Target, a DUF1330 domain-containing protein from Aquirufa (possibly a single domain of it): MNRLQFYFKAQTAHGLHSPSIYSLYCEVLNPYLKGQLSYSQLKEALANRYSDCTIMEIQSYKDIAKIPQNTILLFEKPHSQEKIWNEIHSHEGVIQTVDLFDLGILFLKPICPKQHFYLRKMD

Starting design, a 93-residue minibinder: DNEKEKKELGEEAAEELEQIKDKEERVNFLRKVFAVFAPYIPVPEFAELGEQAAEAFAEGKSKELEELLKKMFPGYEKNEGLKRFADTAVALA

Folding the sequences together gives this model.
Amino acid sequence: MNRLQFYFKAQTAHGLHSPSIYSLYCEVLNPYLKGQLSYSQLKEALANRYSDCTIMEIQSYKDIAKIPQNTILLFEKPHSQEKIWNEIHSHEGVIQTVDLFDLGILFLKPICPKQHFYLRKMD
Amino acid sequence: DNEKEKKELGEEAAEELEQIKDKEERVNFLRKVFAVFAPYIPVPEFAELGEQAAEAFAEGKSKELEELLKKMFPGYEKNEGLKRFADTAVALA
Repeated sequence: MNRLQFYFKAQTAHGLHSPSIYSLYCEVLNPYLKGQLSYSQLKEALANRYSDCTIMEIQSYKDIAKIPQNTILLFEKPHSQEKIWNEIHSHEGVIQTVDLFDLGILFLKPICPKQHFYLRKMD
Repeated sequence: DNEKEKKELGEEAAEELEQIKDKEERVNFLRKVFAVFAPYIPVPEFAELGEQAAEAFAEGKSKELEELLKKMFPGYEKNEGLKRFADTAVALA
């Protein structure tokens, strides 16, 4: 999907009913989307927030089954590789996924229902 | 400031607006597009101007629409995507 179609589909804080995702959005994701955090600062904020997790960057769904469940995966420019992106976030080993258009974030912990979020910035 | 994102959104909005044939669907589409632009545009009363612009489009008031778009998107001529979007909306009104 293109950026306009993404923005029609995407939510902000107003549509989020998951307390954990709502808190993540307000404290980390929205600041990142607004340019208040760099990509490096985003990774640090995720690591601090999820101190029991490891942050790992990926470019394909190859080997997802071998990745420890306490891993948060980052996938750059998911809509430039839409087929691969769709295969990644639909994978059974991927539980919560966040699509920020230019970045995908994937949570592998099986402690919640499988959910896919489209999130955009809010001022 | 997100000039690249505004350019992409403007180009995509112009292309889709041209593809929509029904006038009422075009008006609804414009309202949705203005809602998407609102976070990018620090203009007081942007939402009110956007509703007036959608009404001007619906009524075929091309000159009024152009004036409203200039207020909603200051300096839009300097952004290729925004220019294309605005010119397309005025032409289709």

The site comprises target residues Arg3, Leu4, Tyr7 and Phe8, which are helical, and Asn2, Phe101, Arg120, Lys121 and Asp123, which lie in loops. The starting binder meets it with Glu5, Glu8, Leu9 and Glu12 from helix 1, Phe29, Lys32, Val33 and Val36 from helix 2, and Tyr40 from a loop. All structures and binding effects described here are computed, not measured. Each candidate carries one substitution and is compared with the baseline, the best design up to that point.

## Candidate 1: Leu9→Tyr

On this prediction, Leu9→Tyr would make binding much weaker. In the baseline, Leu9 of binder helix 1 rests against target Arg3, Leu4 and Tyr7. With tyrosine there, no reliable bound arrangement emerges, possibly because the larger ring and its hydroxyl do not fit the space among these residues. Leu9 is retained.

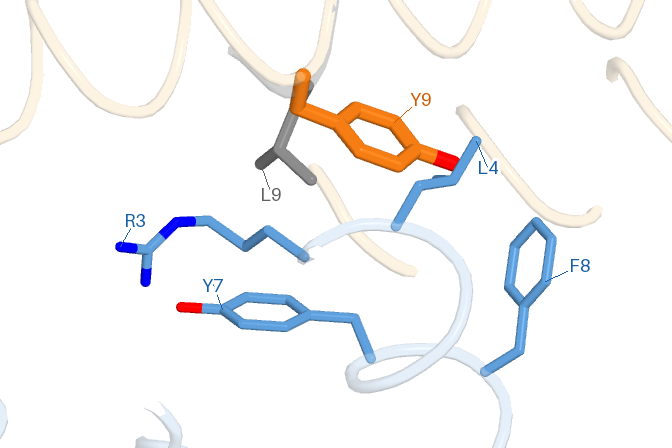
Leu9→Tyr laid onto the earlier design's pose, with the old side chain in gray, the new one in orange and target Arg3, Leu4, Tyr7 and Phe8 in blue. Here and below, any dashes link polar atoms that lie close in one sampled model; a bond that most other predictions lack is treated as absent in the text.

## Candidate 2: Lys32→Ser

In mutant Lys32→Ser, predicted target binding is greatly diminished. Lys32, in binder helix 2, lies against target Phe8, whereas the serine variant cannot be placed on the target with confidence. Lysine can offer an aromatic ring both a long hydrocarbon stem and a positive charge, and the loss of either may matter. The baseline stands.

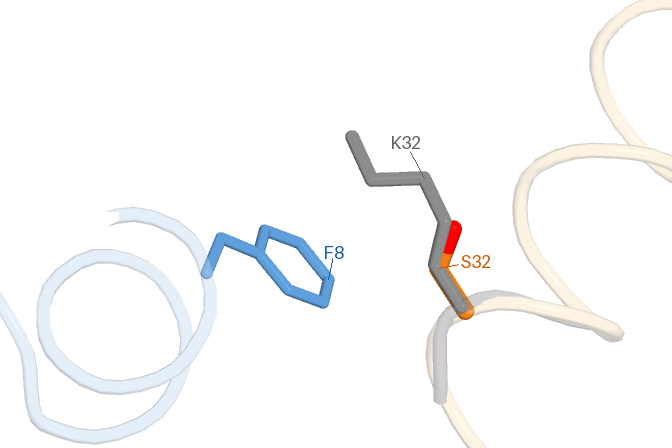
Lys32→Ser laid onto the earlier design's pose, beside target Phe8.

## Candidate 3: Pro39→Tyr

The computed effect of Pro39→Tyr on binding is about neutral. Binder loop residue Pro39 only grazes target Arg120 and Asp123. Tyrosine leans on Arg120 and hydrogen-bonds to it, but binder Val36 loses contact with target Leu4. The gain and loss may offset each other, and the substitution is not carried forward.

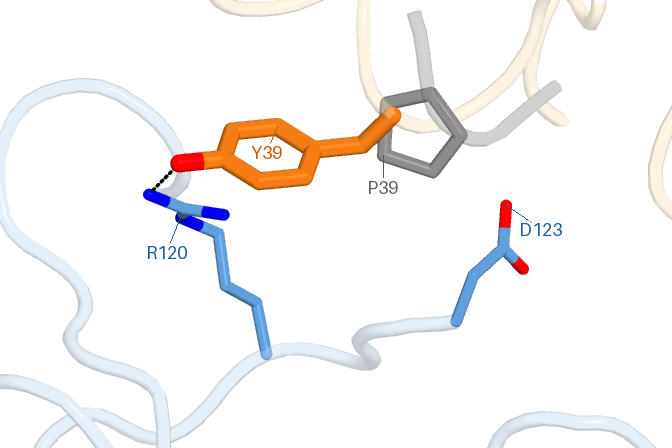
Pro39→Tyr with target Arg120 and Asp123.

## Candidate 4: Phe29→Asp

Phe29→Asp can be regarded as a severe downgrade to predicted binding. Phe29 of binder helix 2 covers target Leu4 and Phe8, and the aspartate variant yields no dependable complex. A likely reason is that a short, charged side chain cannot shield this hydrophobic patch and is costly to bury against it. Phe29 stays.

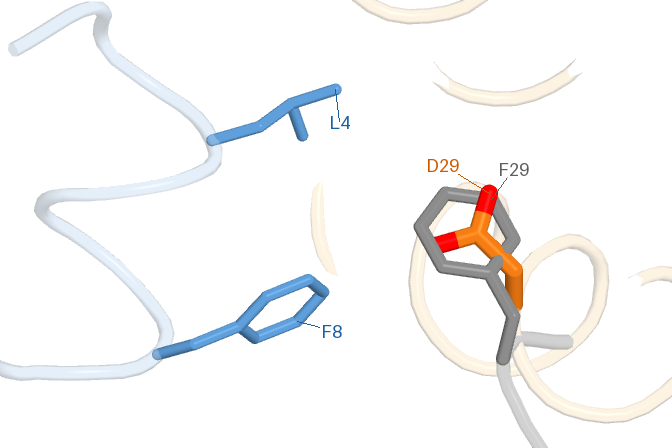
Phe29→Asp with target Leu4 and Phe8.

## Candidate 5: Glu12→Asn

The predicted annotation for Glu12→Asn is affinity-enhancing. Glu12, in binder helix 1, contacts target Asn2, Arg3 and Leu4 and hydrogen-bonds to the backbone of the latter two. Asparagine keeps those backbone bonds and still sits against Asn2 and Leu4, although its packing with Arg3 lapses, as does the hydrogen bond from binder Glu5 to target Tyr7.

The contacts alone do not explain the gain. One possibility is that a shorter, neutral amide satisfies the same backbone groups without the cost of partly burying a charge. Asn12 enters the baseline.

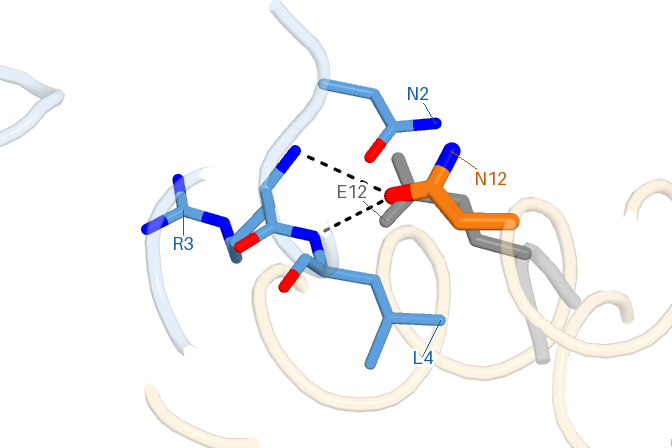
Glu12→Asn with target Asn2, Arg3 and Leu4.

## Candidate 6: Leu9→Ile

On this prediction, Leu9→Ile would make binding stronger. In the current baseline, binder Leu9 touches target Arg3 and Leu4, and isoleucine reaches Tyr7 as well. Binder Glu5 gains a salt bridge to target Arg3 and recovers its hydrogen bond to Tyr7, while binder Tyr40 settles against the same ring. Binder Val36 loses contact with target Leu4.

Isoleucine matches leucine in size but branches closer to the backbone, so the benefit probably comes from shape, which may also help nearby residues seat. Ile9 is carried forward with Asn12.

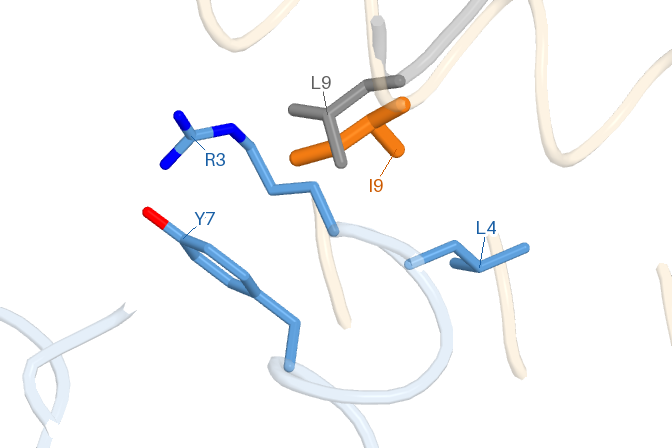
Leu9→Ile with target Arg3, Leu4 and Tyr7.

## Candidate 7: Pro39→Gly

In mutant Pro39→Gly, modelled target binding is essentially preserved. The binder's proline brushes target Asp123, and glycine makes similarly faint contact with Tyr7 and Asp123. Binder Glu5 loses its salt bridge to target Arg3, binder Tyr40 loses its hydrogen bonds to target Arg120 and the Lys121 backbone, and binder Lys4 comes near the like-charged Arg3. These changes look unfavorable and do not account for the even outcome. Pro39 is kept.

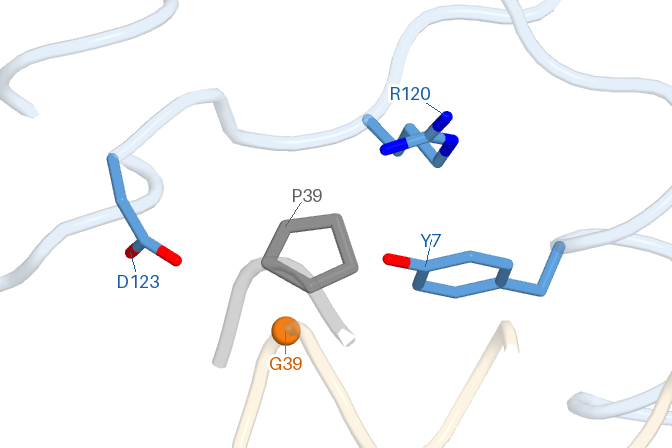
Pro39→Gly with target Tyr7, Arg120 and Asp123.

## Candidate 8: Glu5→Gln

The expected effect of Glu5→Gln on binding is negative. Glu5 of binder helix 1 lies along target Arg3, forms salt bridges with Arg3 and Lys121, and hydrogen-bonds to Tyr7. Glutamine keeps only the packing with Arg3. Binder Ile9 also loses touch with target Tyr7, and binder Tyr40 loses its hydrogen bonds to target Arg120 and Lys121, though binder Val36 regains target Leu4. Because the two side chains are nearly the same size, the negative charge appears to be what counts. Glu5 remains.

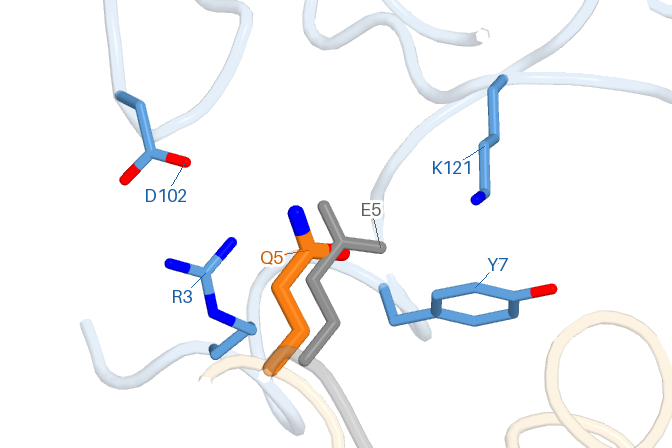
Glu5→Gln with target Arg3, Tyr7, Asp102 and Lys121.

## Candidate 9: Glu8→Asp

Glu8→Asp can be regarded as a roughly neutral substitution for predicted binding. Glu8, in binder helix 1, rests against target Arg3 and forms a salt bridge with it, and aspartate does both. Elsewhere, the binder's own Asn2 gains a hydrogen bond to target Asp123, while binder Lys4 approaches target Arg3 and binder Glu5 loses its salt bridge to that arginine. Either length of acidic side chain seems adequate, and the baseline keeps Glu8.

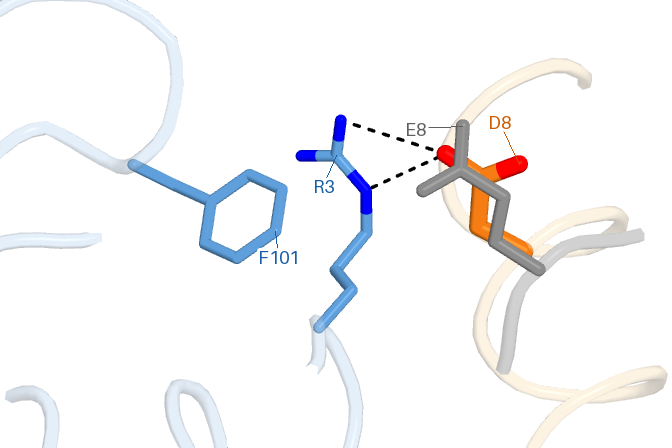
Glu8→Asp with target Arg3 and Phe101.

## Candidate 10: Glu8→Trp

The computed annotation for Glu8→Trp is strongly affinity-reducing. The substitution removes the binder carboxylate at position 8 that pairs with target Arg3, and no trustworthy binding mode is found. Lost charge pairing, the bulk of the indole ring, or both could be responsible. The candidate is set aside.

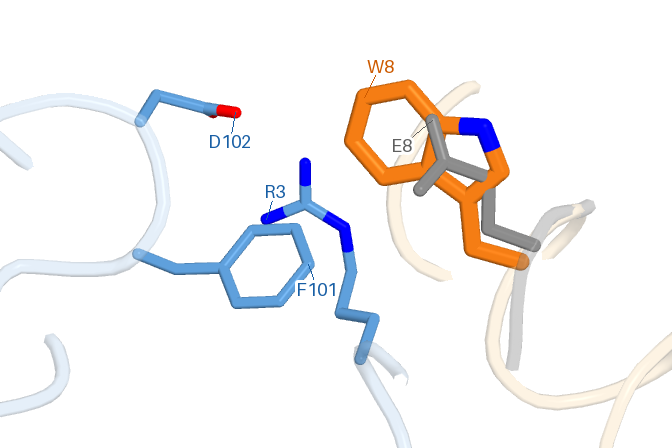
Glu8→Trp laid onto the earlier design's pose, with target Arg3, Phe101 and Asp102.

## Candidate 11: Val36→Phe

On this prediction, Val36→Phe would make binding far weaker. Val36 of binder helix 2 nestles against target Tyr7 and Phe8, whereas phenylalanine meets only Tyr7. Binder Glu5 also loses its packing and salt bridge with target Arg3 and its hydrogen bond to Tyr7. This suggests that the ring is too large for the position and disturbs the fit of helix 1 as well. Val36 is retained.

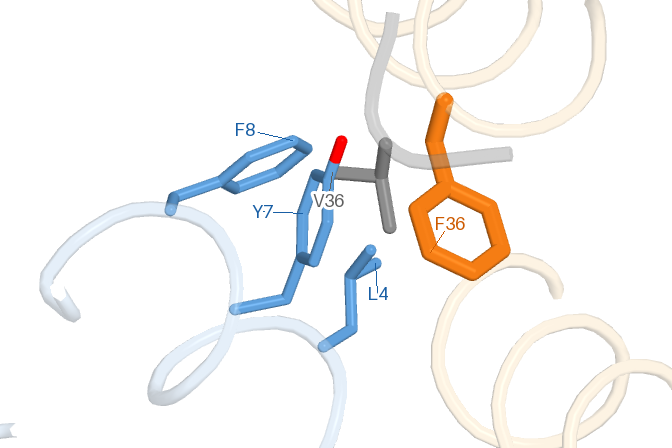
Val36→Phe with target Leu4, Tyr7 and Phe8.

## Candidate 12: Asp1→Met

In mutant Asp1→Met, predicted target binding is enhanced. Asp1, in the loop at the binder's N-terminus, has no persistent contact with the target, while methionine lies against target Tyr7. This flexible, hydrophobic side chain plausibly extends the interface enough to outweigh two other changes: binder Asn2 loses a hydrogen bond to target Lys121, and binder Lys4 comes close to target Arg3. Met1 joins Ile9 and Asn12 in the baseline.

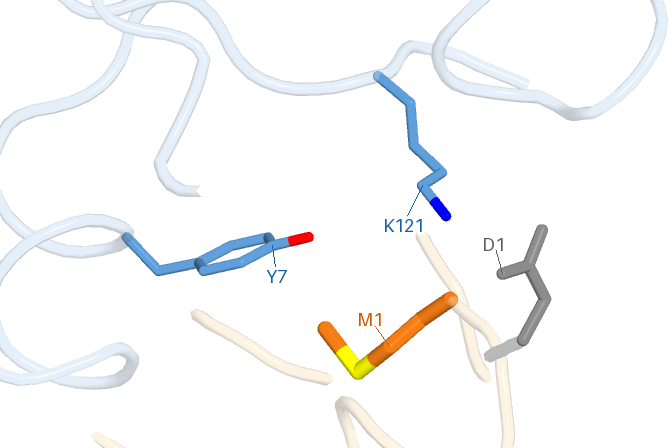
Asp1→Met, with the old binder laid onto the new pose, beside target Tyr7 and Lys121.

## Candidate 13: Lys32→Leu

The modelled effect of Lys32→Leu on binding is strongly negative. Binder Lys32 still contacts target Phe8 in this baseline, but the leucine variant has no well-defined position on the target. Taken with the serine result, this implies that hydrophobic character alone is insufficient here, and that lysine's reach or charge is needed. The baseline is unchanged.

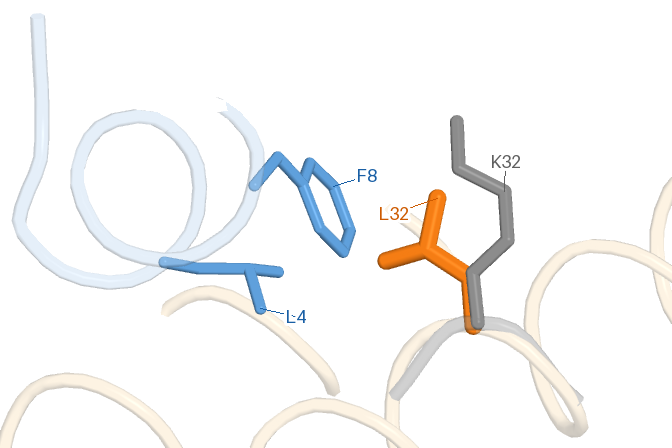
Lys32→Leu laid onto the earlier design's pose, with target Leu4 and Phe8.

## Candidate 14: Lys4→Tyr

Lys4→Tyr can be regarded as about neutral for computed binding. Lys4 of binder helix 1 places a positive charge near target Arg3. Tyrosine removes that charge but only skims the arginine. Any repulsion from the lysine is therefore probably mild, perhaps screened by solvent, and Lys4 stays.

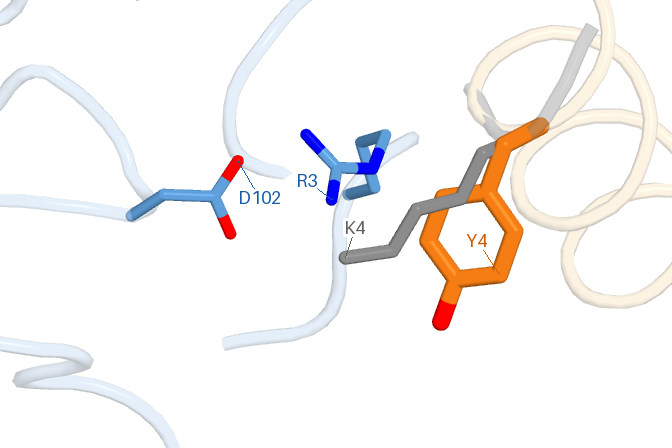
Lys4→Tyr with target Arg3 and Asp102.

## Candidate 15: Met1→Phe

The predicted annotation for Met1→Phe is affinity-reducing. Both side chains at the binder's first position lie against target Tyr7, so the contacts do not explain the difference. Methionine may conform to the ring more easily than a rigid phenyl group can. Met1 is kept.

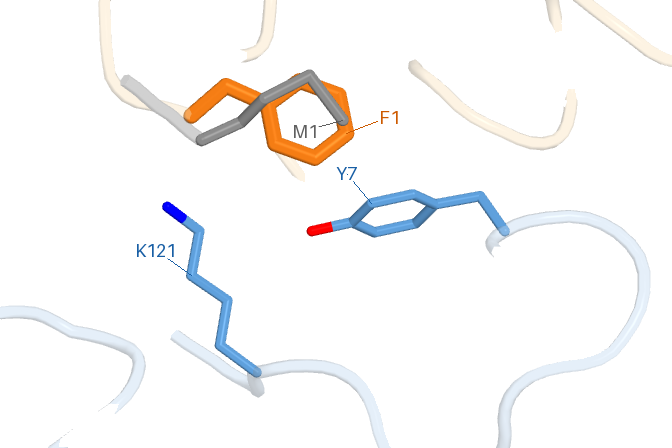
Met1→Phe with target Tyr7 and Lys121.

## Candidate 16: Lys32→Arg

On this prediction, Lys32→Arg would leave binding much the same. Arginine at binder position 32 maintains lysine's contact with target Phe8. Both residues are long and cationic, unlike serine and leucine, which is consistent with a cation–π interaction, although these variants do not separate charge from length. The baseline retains Lys32.

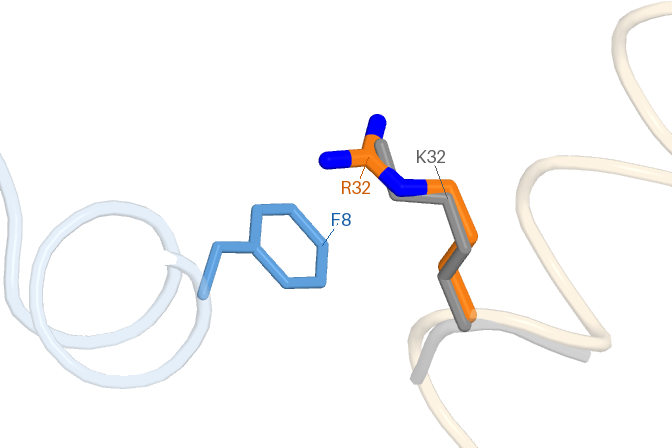
Lys32→Arg with target Phe8.

## Final design and interface preferences

The best design of the series carries Asp1→Met/Leu9→Ile/Glu12→Asn. Its predicted binding is far better than that of the starting design, and its interface is modelled with confidence.

Final sequence: MNEKEKKEIGENAAEELEQIKDKEERVNFLRKVFAVFAPYIPVPEFAELGEQAAEAFAEGKSKELEELLKKMFPGYEKNEGLKRFADTAVALA

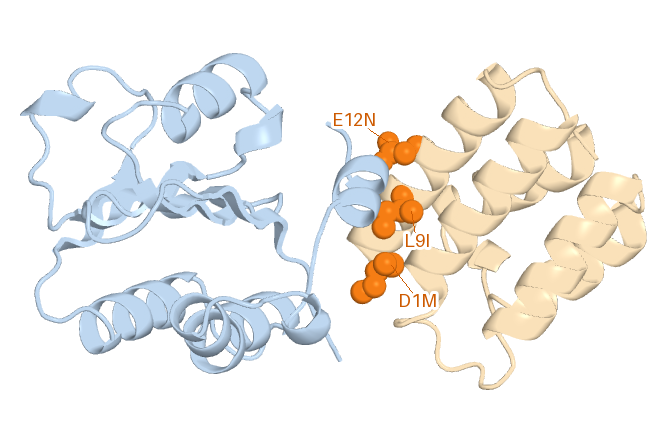
The whole final complex, with the target in pale blue, the binder in pale orange and the side chains changed by Asp1→Met/Leu9→Ile/Glu12→Asn as orange spheres.

The predictions favor a binder that covers target Leu4, Tyr7 and Phe8 with closely sized hydrophobic side chains. Binder Ile9, Phe29 and Val36 supply these, along with Val33, which is untested. At position 1, methionine adds contact with target Tyr7 and is preferred to aspartate or phenylalanine. Position 32, beside target Phe8, does best with a long, positively charged residue, either lysine or arginine.

Around this patch, the predictions favor acidic residues facing target Arg3: glutamate at binder position 5, which also engages target Lys121 and Tyr7, and glutamate or aspartate at position 8. At position 12, asparagine is preferred to glutamate as a partner for the backbone of target Arg3 and Leu4. Binder Tyr40 links target Tyr7 to loop residues Arg120, Lys121 and Asp123, though no substitution tests its contribution. Binder positions 4 and 39 tolerate the changes examined without benefit. The changes to avoid for predicted binding are large aromatic rings at binder positions 8, 9 and 36, an acid in place of Phe29, loss of the charge at position 5, and shorter, uncharged side chains at position 32.